A lysine on one helix of the target, a TetR-family transcriptional regulator from Micrococcaceae, sat among acidic and aromatic side chains from the starting minibinder. All structures and binding effects here are model predictions, not experimental findings.

Target: MDEMNLSPRERANAAVREFLSSRDWSAQTPARRRILAAFLQLATTRGFDSVTMRTLGRELDMKAPSIYSSFPQGKDEIVAESLRWFTHTFARDLLAGAEEAKSPEEYWAALVRFHLAQQLQRPEADLWDLLVATDKVARFLADEVRDEVGLWMGLHADMYAAAAEEMGYELPVRTTKVIFTLLDGAGRWAGWSGSDDDLAELLDHTVALTRSILEVGSGSRTLA

Starting binder: DYDDFFNDYFTKAILQPFLPYLEKELDKLQKDNPDDDEDKEDDPEIRAYRVRKIKKIIDFLTQ

Modelled complex:
Amino acid sequence: MDEMNLSPRERANAAVREFLSSRDWSAQTPARRRILAAFLQLATTRGFDSVTMRTLGRELDMKAPSIYSSFPQGKDEIVAESLRWFTHTFARDLLAGAEEAKSPEEYWAALVRFHLAQQLQRPEADLWDLLVATDKVARFLADEVRDEVGLWMGLHADMYAAAAEEMGYELPVRTTKVIFTLLDGAGRWAGWSGSDDDLAELLDHTVALTRSILEVGSGSRTLA
Amino acid sequence: DYDDFFNDYFTKAILQPFLPYLEKELDKLQKDNPDDDEDKEDDPEIRAYRVRKIKKIIDFLTQ
Repeated sequence: MDEMNLSPRERANAAVREFLSSRDWSAQTPARRRILAAFLQLATTRGFDSVTMRTLGRELDMKAPSIYSSFPQGKDEIVAESLRWFTHTFARDLLAGAEEAKSPEEYWAALVRFHLAQQLQRPEADLWDLLVATDKVARFLADEVRDEVGLWMGLHADMYAAAAEEMGYELPVRTTKVIFTLLDGAGRWAGWSGSDDDLAELLDHTVALTRSILEVGSGSRTLA
Repeated sequence: DYDDFFNDYFTKAILQPFLPYLEKELDKLQKDNPDDDEDKEDDPEIRAYRVRKIKKIIDFLTQ
């Protein structure tokens, strides 16, 4: 068994696994998790720049020295760790589902379903979008944090490209951007009622929609 | 790189709902008001940095 014989999906999964191995996910203490959760709530409702160590302390019923005990670099560390933690959690949970796929079609569907469900259901996705959008404009994150997030975005796109290749398509950059725009912007078009049945229908519909986008947008198609 | 996946239109759509909060925070930071918050975030240099960040975002949104 040789790495040179890995399928495109196997290579994409291996790259994500390598990304995940860079950090010990069990290192977050209960205190750090409480602080990050409070930051999430305040940042998504008031904007992260209005969150201060004092407002965070009031939310947690803690004095600032207690927060600095968990995050010695203060707010900048909390922001960076929130972004990194959600990025890695997203990647880990996506990989777990994607590894179960038995075909490139199932892999594609797993990617789309997870991506859309996160965007519709998780406030962490809203926070992630907010922080990335803010850093695009204001460039407030350290370069290594920005590079780590950018690396993940590329690996995530490579998973779609791997499935597309195995289905006989070349996935152009423009088409990838259309698919990500659709999924990342789900709040603007999905009209999700909040029910599990409606979510299931949205997931199935969107898998079919992204397959159509792939077929229309492919720059070339290997004959079947 | 973010720019491969976040164009200016999408970035503006994400940030736009927070414009009122950013304007309120900018106004607060620029007033000479007493404040009981004595942590590092009241440091004049940190305050000036926050003002610059907020102005960049507001300028982007209101161009």

That lysine, Lys136, met the binder's N-terminal loop and the start of helix 1. Helix 1 continued across the target's Ala133 and Leu130, while helix 2 lay against its Asp49, Val137 and Ala138. Each design was compared with the parent, the best design up to that point. Edited residues always belong to the binder, and the partners they touch to the target.

## Design 1: D4R/L15F

Asp4, in the N-terminal loop, only grazed Lys177, while Leu15 in helix 1 packed against Ala133 and Thr134. Predicted binding fell far below the parent's, and no reliable pose emerged. A phenyl ring may have been too bulky against the target helix, though an arginine near Lys177 could also have hurt.

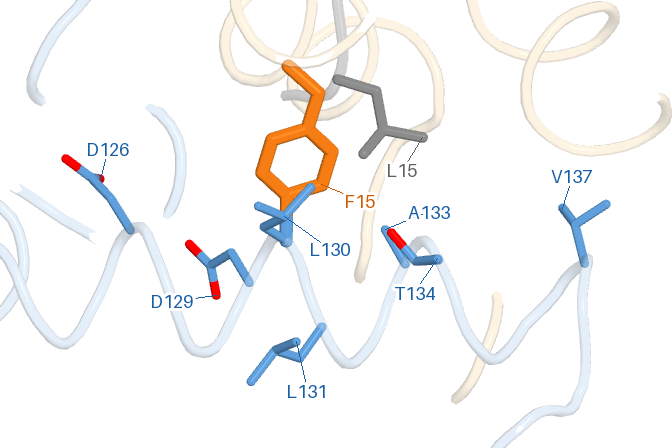
L15F near target Leu130, Ala133 and Thr134, with the old side chain gray, the new one orange and target residues blue. The close-ups each come from a single predicted structure, whose polar contacts are dashed; the text goes by what most predictions agree on, which may be fewer bonds.

## Design 2: N7F/D37P/Y49R

Asn7 brushed Lys136, Asp37 in the loop between the helices had no steady partner, and Tyr49 in helix 2 skimmed Phe140. The variant showed a large loss in computed affinity and could not be placed with confidence. Such faint original contacts do not explain the loss.

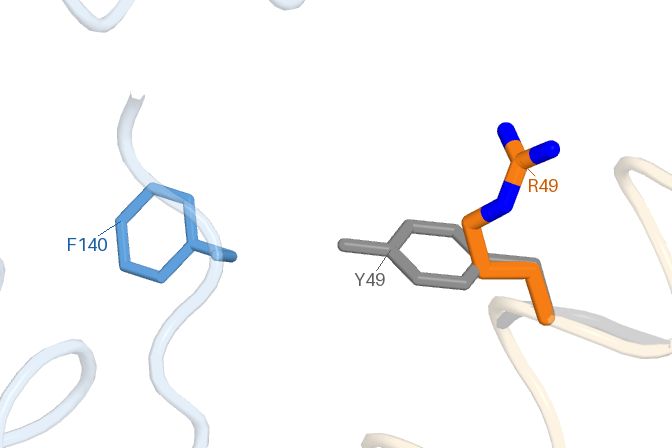
Y49R beside target Phe140, overlaid on the parent's pose.

## Design 3: F6Y/F10Q/F18Y/L19K

Phe6 lay against Trp128, Val132, Lys136 and Met153. In helix 1, Phe10 touched Asp184, Phe18 covered Thr44, Arg46, Gly47 and Leu130, and Leu19 was free. Predicted affinity went up, and this design became the parent.

Tyr6 hydrogen-bonded to Asp129, packed on Val132 and Ala133, and bonded to Lys136 through its backbone. Gln10 barely reached Thr181, Tyr18 kept only Leu130, and Lys19 stayed free. Tyrosine plausibly suited a greasy patch with an acidic rim by offering both ring and hydroxyl, but no edit was isolated.

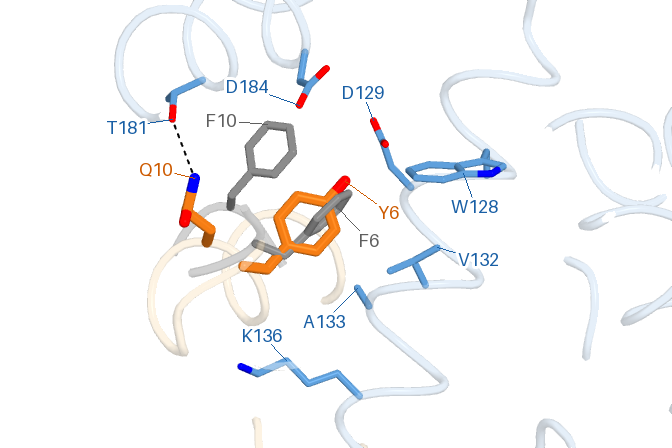
F6Y and F10Q with target Trp128, Asp129, Val132, Lys136, Thr181 and Asp184.

## Design 4: I14S/R50K

Ile14 in helix 1 rested on Asp129, Leu130 and Ala133, whereas Arg50 in helix 2 had no lasting contact. The model predicted a far looser grip and gave no dependable pose. Serine probably left that surface uncovered, a likelier cause than the conservative exchange at position 50.

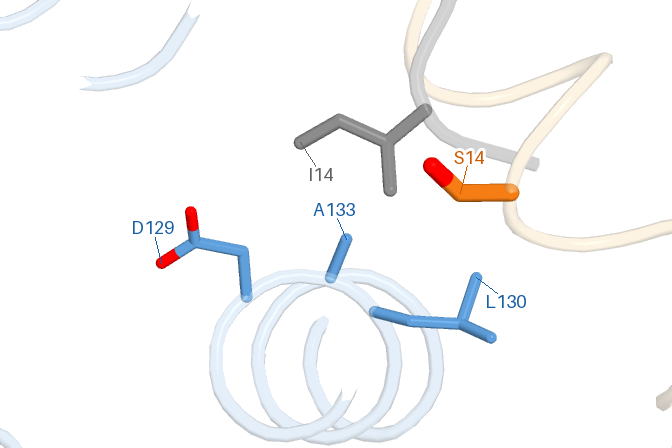
I14S facing target Asp129, Leu130 and Ala133.

## Design 5: Y18F/K40Y/I57W

Tyr18 packed on Leu130, the loop residue Lys40 on Tyr68, and Ile57 of helix 2 on Ala138. Binding was expected to decrease sharply, and the complex was left without a trustworthy pose. The starting binder had accommodated Phe18, so suspicion fell more on the new rings at 40 and 57.

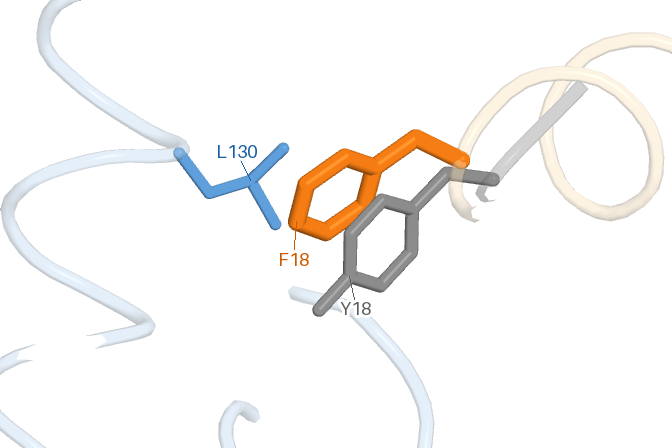
Y18F beside target Leu130, overlaid on the parent's pose.

## Design 6: L15F/F60Y

Leu15 still sat on Ala133 and Thr134, and Phe60, late in helix 2, on Val137. The pair brought a large loss in modelled affinity, with no convincing placement. This second collapse involving L15F strengthened the case for crowding at position 15, although the hydroxyl at 60 was not cleared.

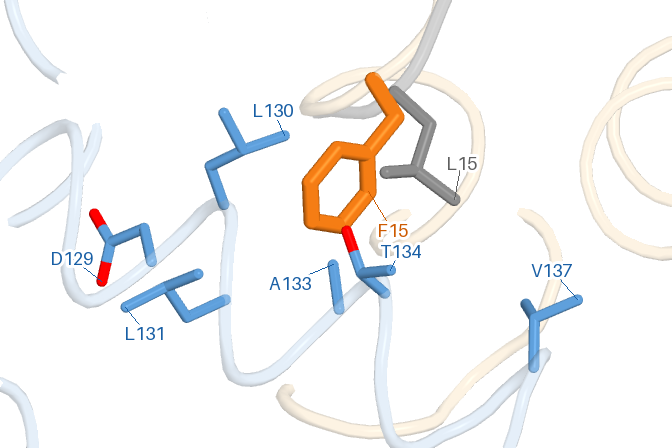
L15F near target Ala133, Thr134 and Val137, overlaid on the parent's pose.

## Design 7: D39N/Y49F/F60M

Asp39 in the connecting loop grazed Met53, Tyr49 hydrogen-bonded to Asp76, and Phe60 covered Val137. Predicted affinity stayed about level, and the parent was kept.

Asn39 had no steady partner, Phe49 only brushed Phe140, and Met60 scarcely met Val137. Either those contacts mattered little here, or new packing elsewhere, including the binder's Phe5 against Trp128 and Asp184, made up for them.

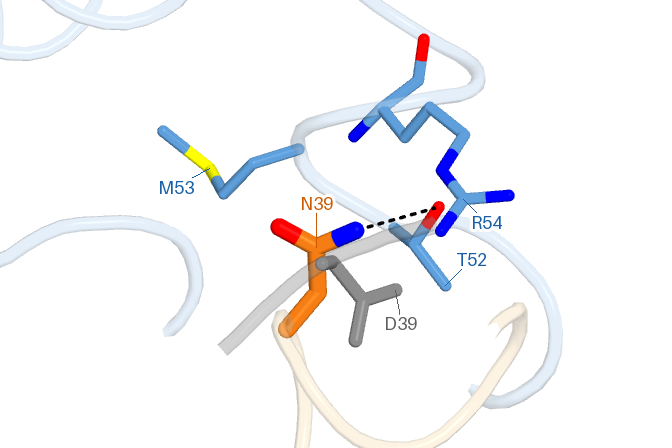
D39N near target Thr52, Met53 and Arg54.

## Design 8: Q10F/T11I/R50Y/F60M

Gln10 skimmed Thr181, its neighbour Thr11 packed on Ala133, Arg50 was unengaged, and Phe60 lay on Val137. This binder was predicted to hold far more loosely than the parent.

Yet Phe10 packed on Thr181, Asp184 and Gly185, Ile11 reached Ala133 and Lys136, Tyr50 grazed Lys75, and Met60 kept Val137. The binder's Tyr6, however, traded its hydrogen bond to Asp129 for one to Asp184. The added bulk may have displaced the N-terminal loop.

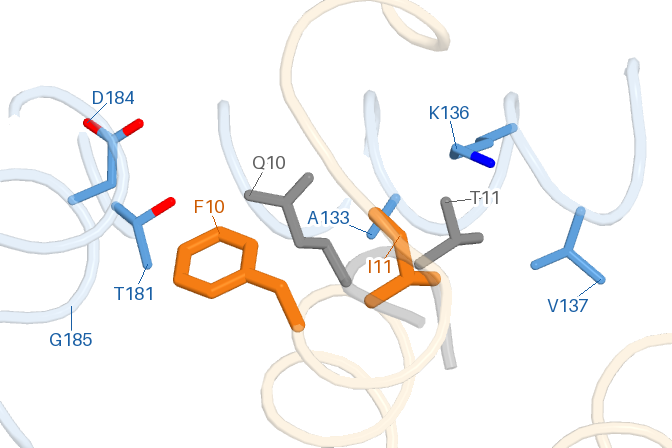
T11I and Q10F with target Ala133, Lys136, Thr181, Asp184 and Gly185.

## Design 9: N7S/K53R

Asn7 lightly touched Lys136, and Lys53 in helix 2 lay along Ala138 and Phe140. Binding was expected to increase, and both edits passed into the new parent.

Ser7 remained marginal. Arg53 kept the old packing, added Phe48 and formed a salt bridge with Asp49, despite coming near the positive Lys75. Its broad guanidinium group suited this mix of aromatic and acidic residues, making it the likelier contributor, though it was not tested alone.

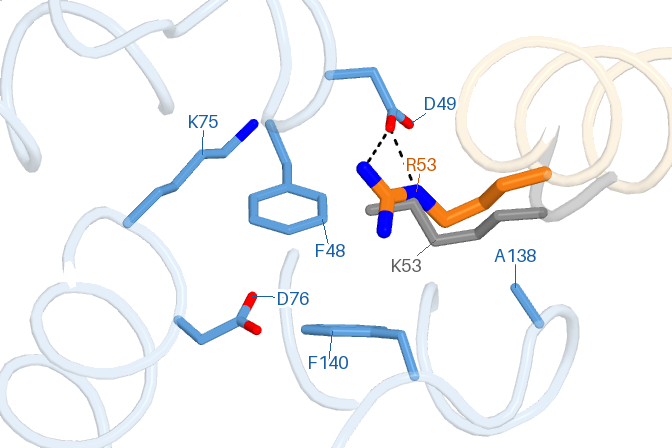
K53R among target Phe48, Asp49, Lys75, Asp76, Ala138 and Phe140.

## Design 10: D3E/Y6N/D36Y

Asp3 paired with Arg139 and made a backbone hydrogen bond to Lys136. Tyr6 bonded to Asp129 and Lys136 and covered Val132 and Ala133, while Asp36 touched nothing steadily. The result was a loss in computed affinity.

Glu3 kept the salt bridge but not the backbone bond, Asn6 retained only its backbone bond to Lys136, and Tyr36 stayed free. Asparagine was presumably too short to replace either the ring or its hydroxyl.

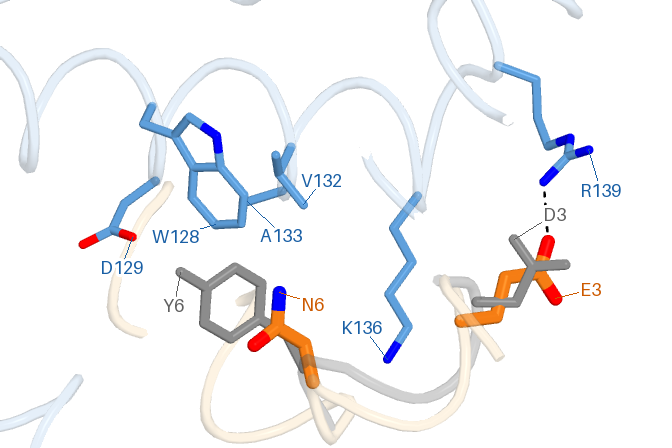
Y6N and D3E with target Asp129, Val132, Ala133, Lys136 and Arg139.

## Design 11: D3R/F5H/Y9R

Asp3 held Arg139 and Lys136, Phe5 nestled among Trp128, Met153, Phe180 and Asp184, and Tyr9 hydrogen-bonded to Arg188. Predicted affinity went down.

Arg3 kept the backbone bond but put a positive charge beside Arg139. His5 bonded to Asp184 and stayed on Met153, losing both aromatic partners, and Arg9 found no contact. Charge repulsion and poorer hydrophobic burial could each have contributed.

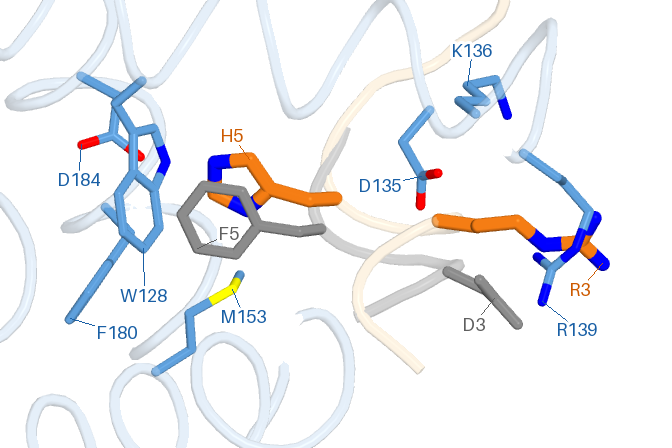
F5H and D3R with target Trp128, Lys136, Arg139, Met153, Phe180 and Asp184.

## Design 12: Y9N/D39P/R50L/I54E

Tyr9 bonded to Arg188, and Asp39 to the backbone of Arg54. From helix 2, Arg50 bonded to the backbone of Asp49 and Ile54 packed against that same residue. The modelled grip was looser than the parent's.

Pro39 still leaned on Arg54, without the hydrogen bond, and the other new side chains lost their partners. The shed bonds may account for the decline, and Glu54 was probably unwelcome near the acidic Asp49.

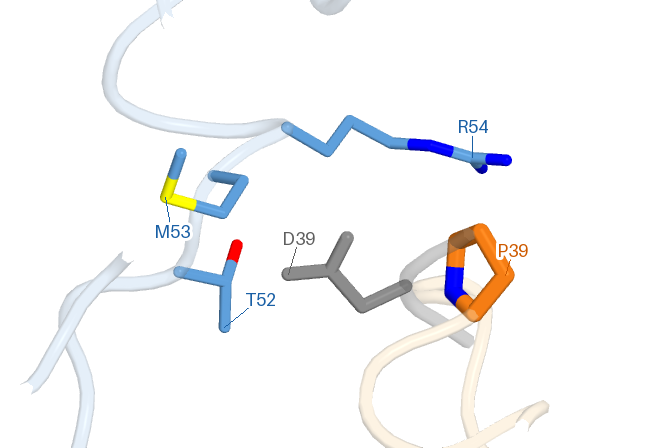
D39P near target Thr52, Met53 and Arg54.

## Design 13: E25R/K28E/D37Y

Glu25 in helix 1 touched Ser50, Lys28 was free, and Asp37 brushed Arg54 and Arg58. Binding was expected to increase, and this design took over as parent.

None of the new side chains touched the target steadily. Elsewhere, the binder's Asp39 gained a hydrogen bond to Tyr68, its Ile14 packing on Leu130, and its Tyr21 packing on Asp49, while some other contacts lapsed. The benefit may have been indirect, through a resettling of helix 1 and the connecting loop.

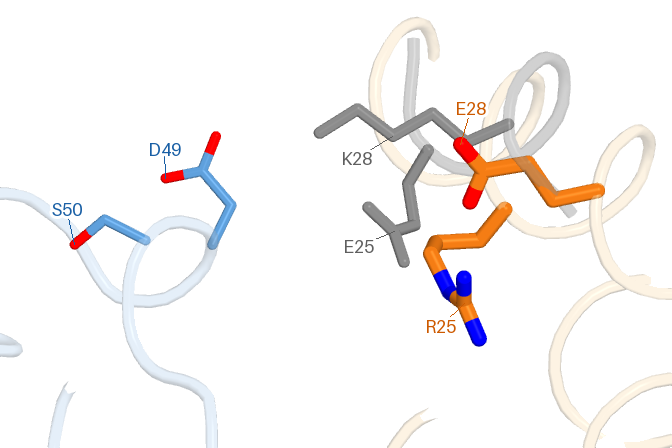
E25R and K28E near target Asp49 and Ser50.

## Design 14: Q10E/L15V/D39N/Y49F

Gln10 grazed Thr181, Leu15 packed on Ala133 and Thr134, and Tyr49 skimmed Asp76, Arg139 and Phe140. Asp39 now lay against Met53 and Gly74, hydrogen-bonding to Tyr68 and the Lys75 backbone. The variant gave a loss in predicted affinity.

Glu10 stayed marginal, Val15 barely reached the target, and Asn39 and Phe49 lost contact. Valine was probably too short. D39N, tolerated in design 7, may have cost more once the aspartate had bonds to lose.

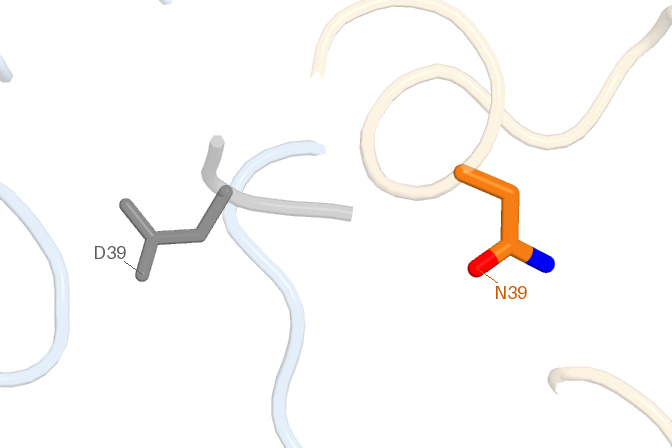
D39N, with the parent overlaid on the variant's pose and no target residue near enough to draw.

## Design 15: Y6L/L15N/K40E

Tyr6 held Asp129, Val132 and Lys136, and Leu15 covered Ala133 and Thr134. Lys40 packed on Tyr68 and Gln73 and bonded to the Pro72 backbone. Computed affinity dropped steeply.

Leu6 kept only the backbone bond to Lys136. Asn15 hydrogen-bonded to Thr134, and Glu40 to Tyr68 and the Lys75 backbone, while the binder's Phe5 left Phe180 and its Ile14 left Ala133. The new polar bonds apparently could not repay the lost packing and the link to Asp129.

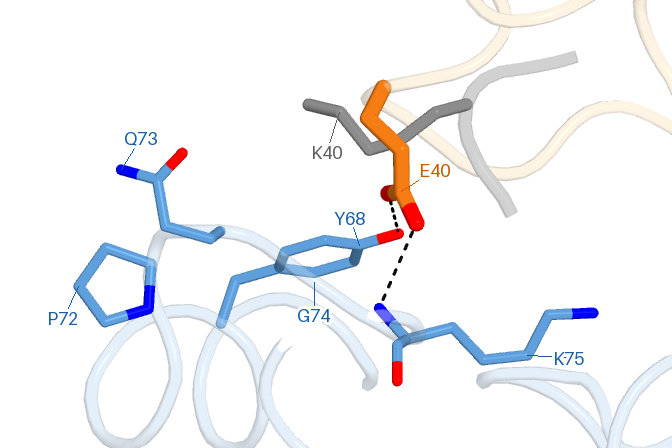
K40E among target Tyr68, Pro72, Gln73, Gly74 and Lys75.

## Design 16: D8Y/D39N

Asp8, at the start of helix 1, formed a salt bridge with Lys136, and Asp39 bonded to Tyr68 and the Lys75 backbone. The binder was predicted to hold less tightly than the parent.

Tyr8 merely brushed Lys136, and Asn39 packed on Tyr68 without either hydrogen bond. Both edits removed a well-placed carboxylate, so either could have been responsible.

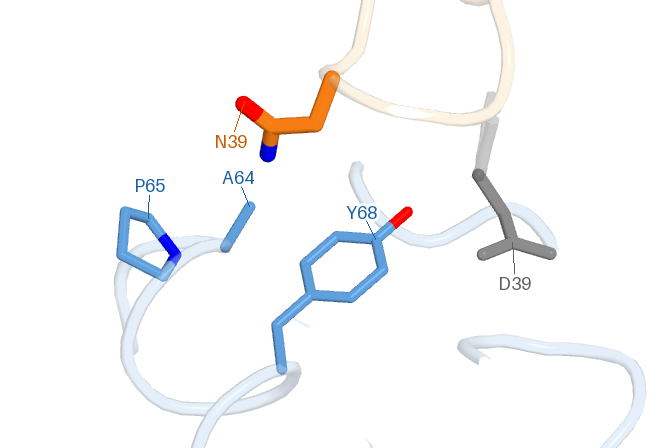
D39N near target Ala64, Pro65 and Tyr68, with the parent overlaid on the variant's pose.

## Design 17: I14E/Y18F/E38K

Ile14 lay on Asp129, Leu130 and Ala133, Tyr18 on Leu130, and Glu38 just reached Thr52. Binding was expected to fall a long way, and no credible pose was found. Glutamate would put a negative charge on a largely nonpolar patch beside Asp129, echoing the trouble with serine in design 4. Y18F, also present in design 5, could not be excluded.

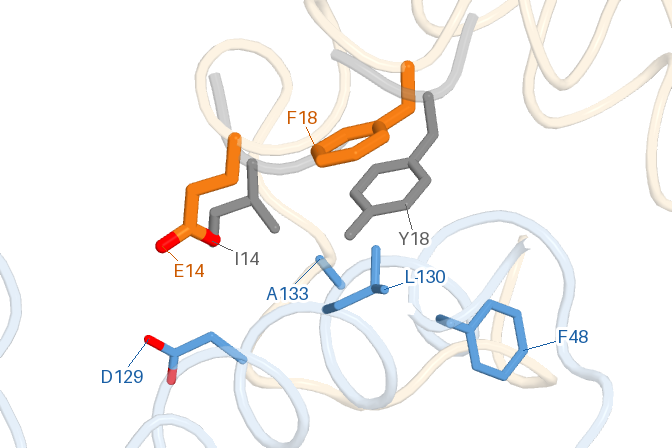
Y18F and I14E near target Phe48, Asp129, Leu130 and Ala133, overlaid on the parent's pose.

## What the target wants

Design 13 was the best overall, carrying F6Y/N7S/F10Q/F18Y/L19K/E25R/K28E/D37Y/K53R. It had a confidently modelled interface and was predicted to bind far better than the start.

Final binder: DYDDFYSDYQTKAILQPYKPYLEKRLDELQKDNPDDYEDKEDDPEIRAYRVRRIKKIIDFLTQ

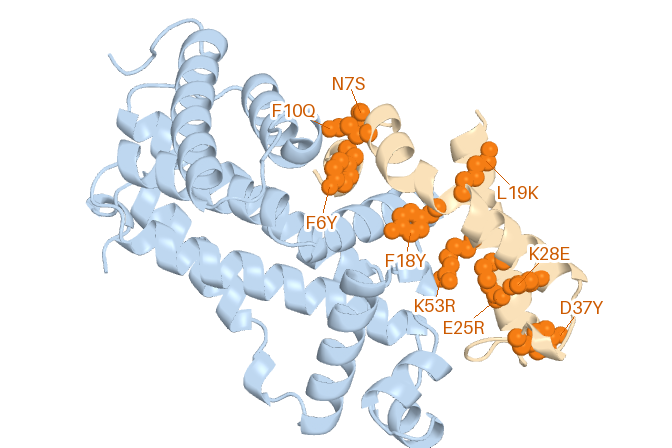
The final complex, with the target pale blue, the binder pale orange and side chains that differ from the start as orange spheres.

The predictions favored an aromatic and acidic N-terminus on the binder. Its unedited Tyr2 lay across the target's Val132, Val149 and Met153, Phe5 met Trp128 and Phe180, and Tyr6 combined packing with a bond to Asp129. Asp3 and Asp8 answered the target's Arg139 and Lys136.

Along helix 1, they favored medium aliphatic side chains, Ile14 and Leu15, over the target's Leu130, Ala133 and Thr134, with Tyr18 alongside. The connecting loop did best with Asp39 and Lys40 near the target's Tyr68. In helix 2, Arg53 packed on the target's Phe140 and paired with an aspartate, finally Asp76, while Ile57 and Phe60 covered Ala138 and Val137.

Since edits always came in groups, the warnings remain inferences. The predictions argued against polar residues at binder position 14, larger, smaller or polar ones at 15, loss of the ring at 6, and removal of the carboxylates that faced the target's Lys136, Arg139 and Tyr68.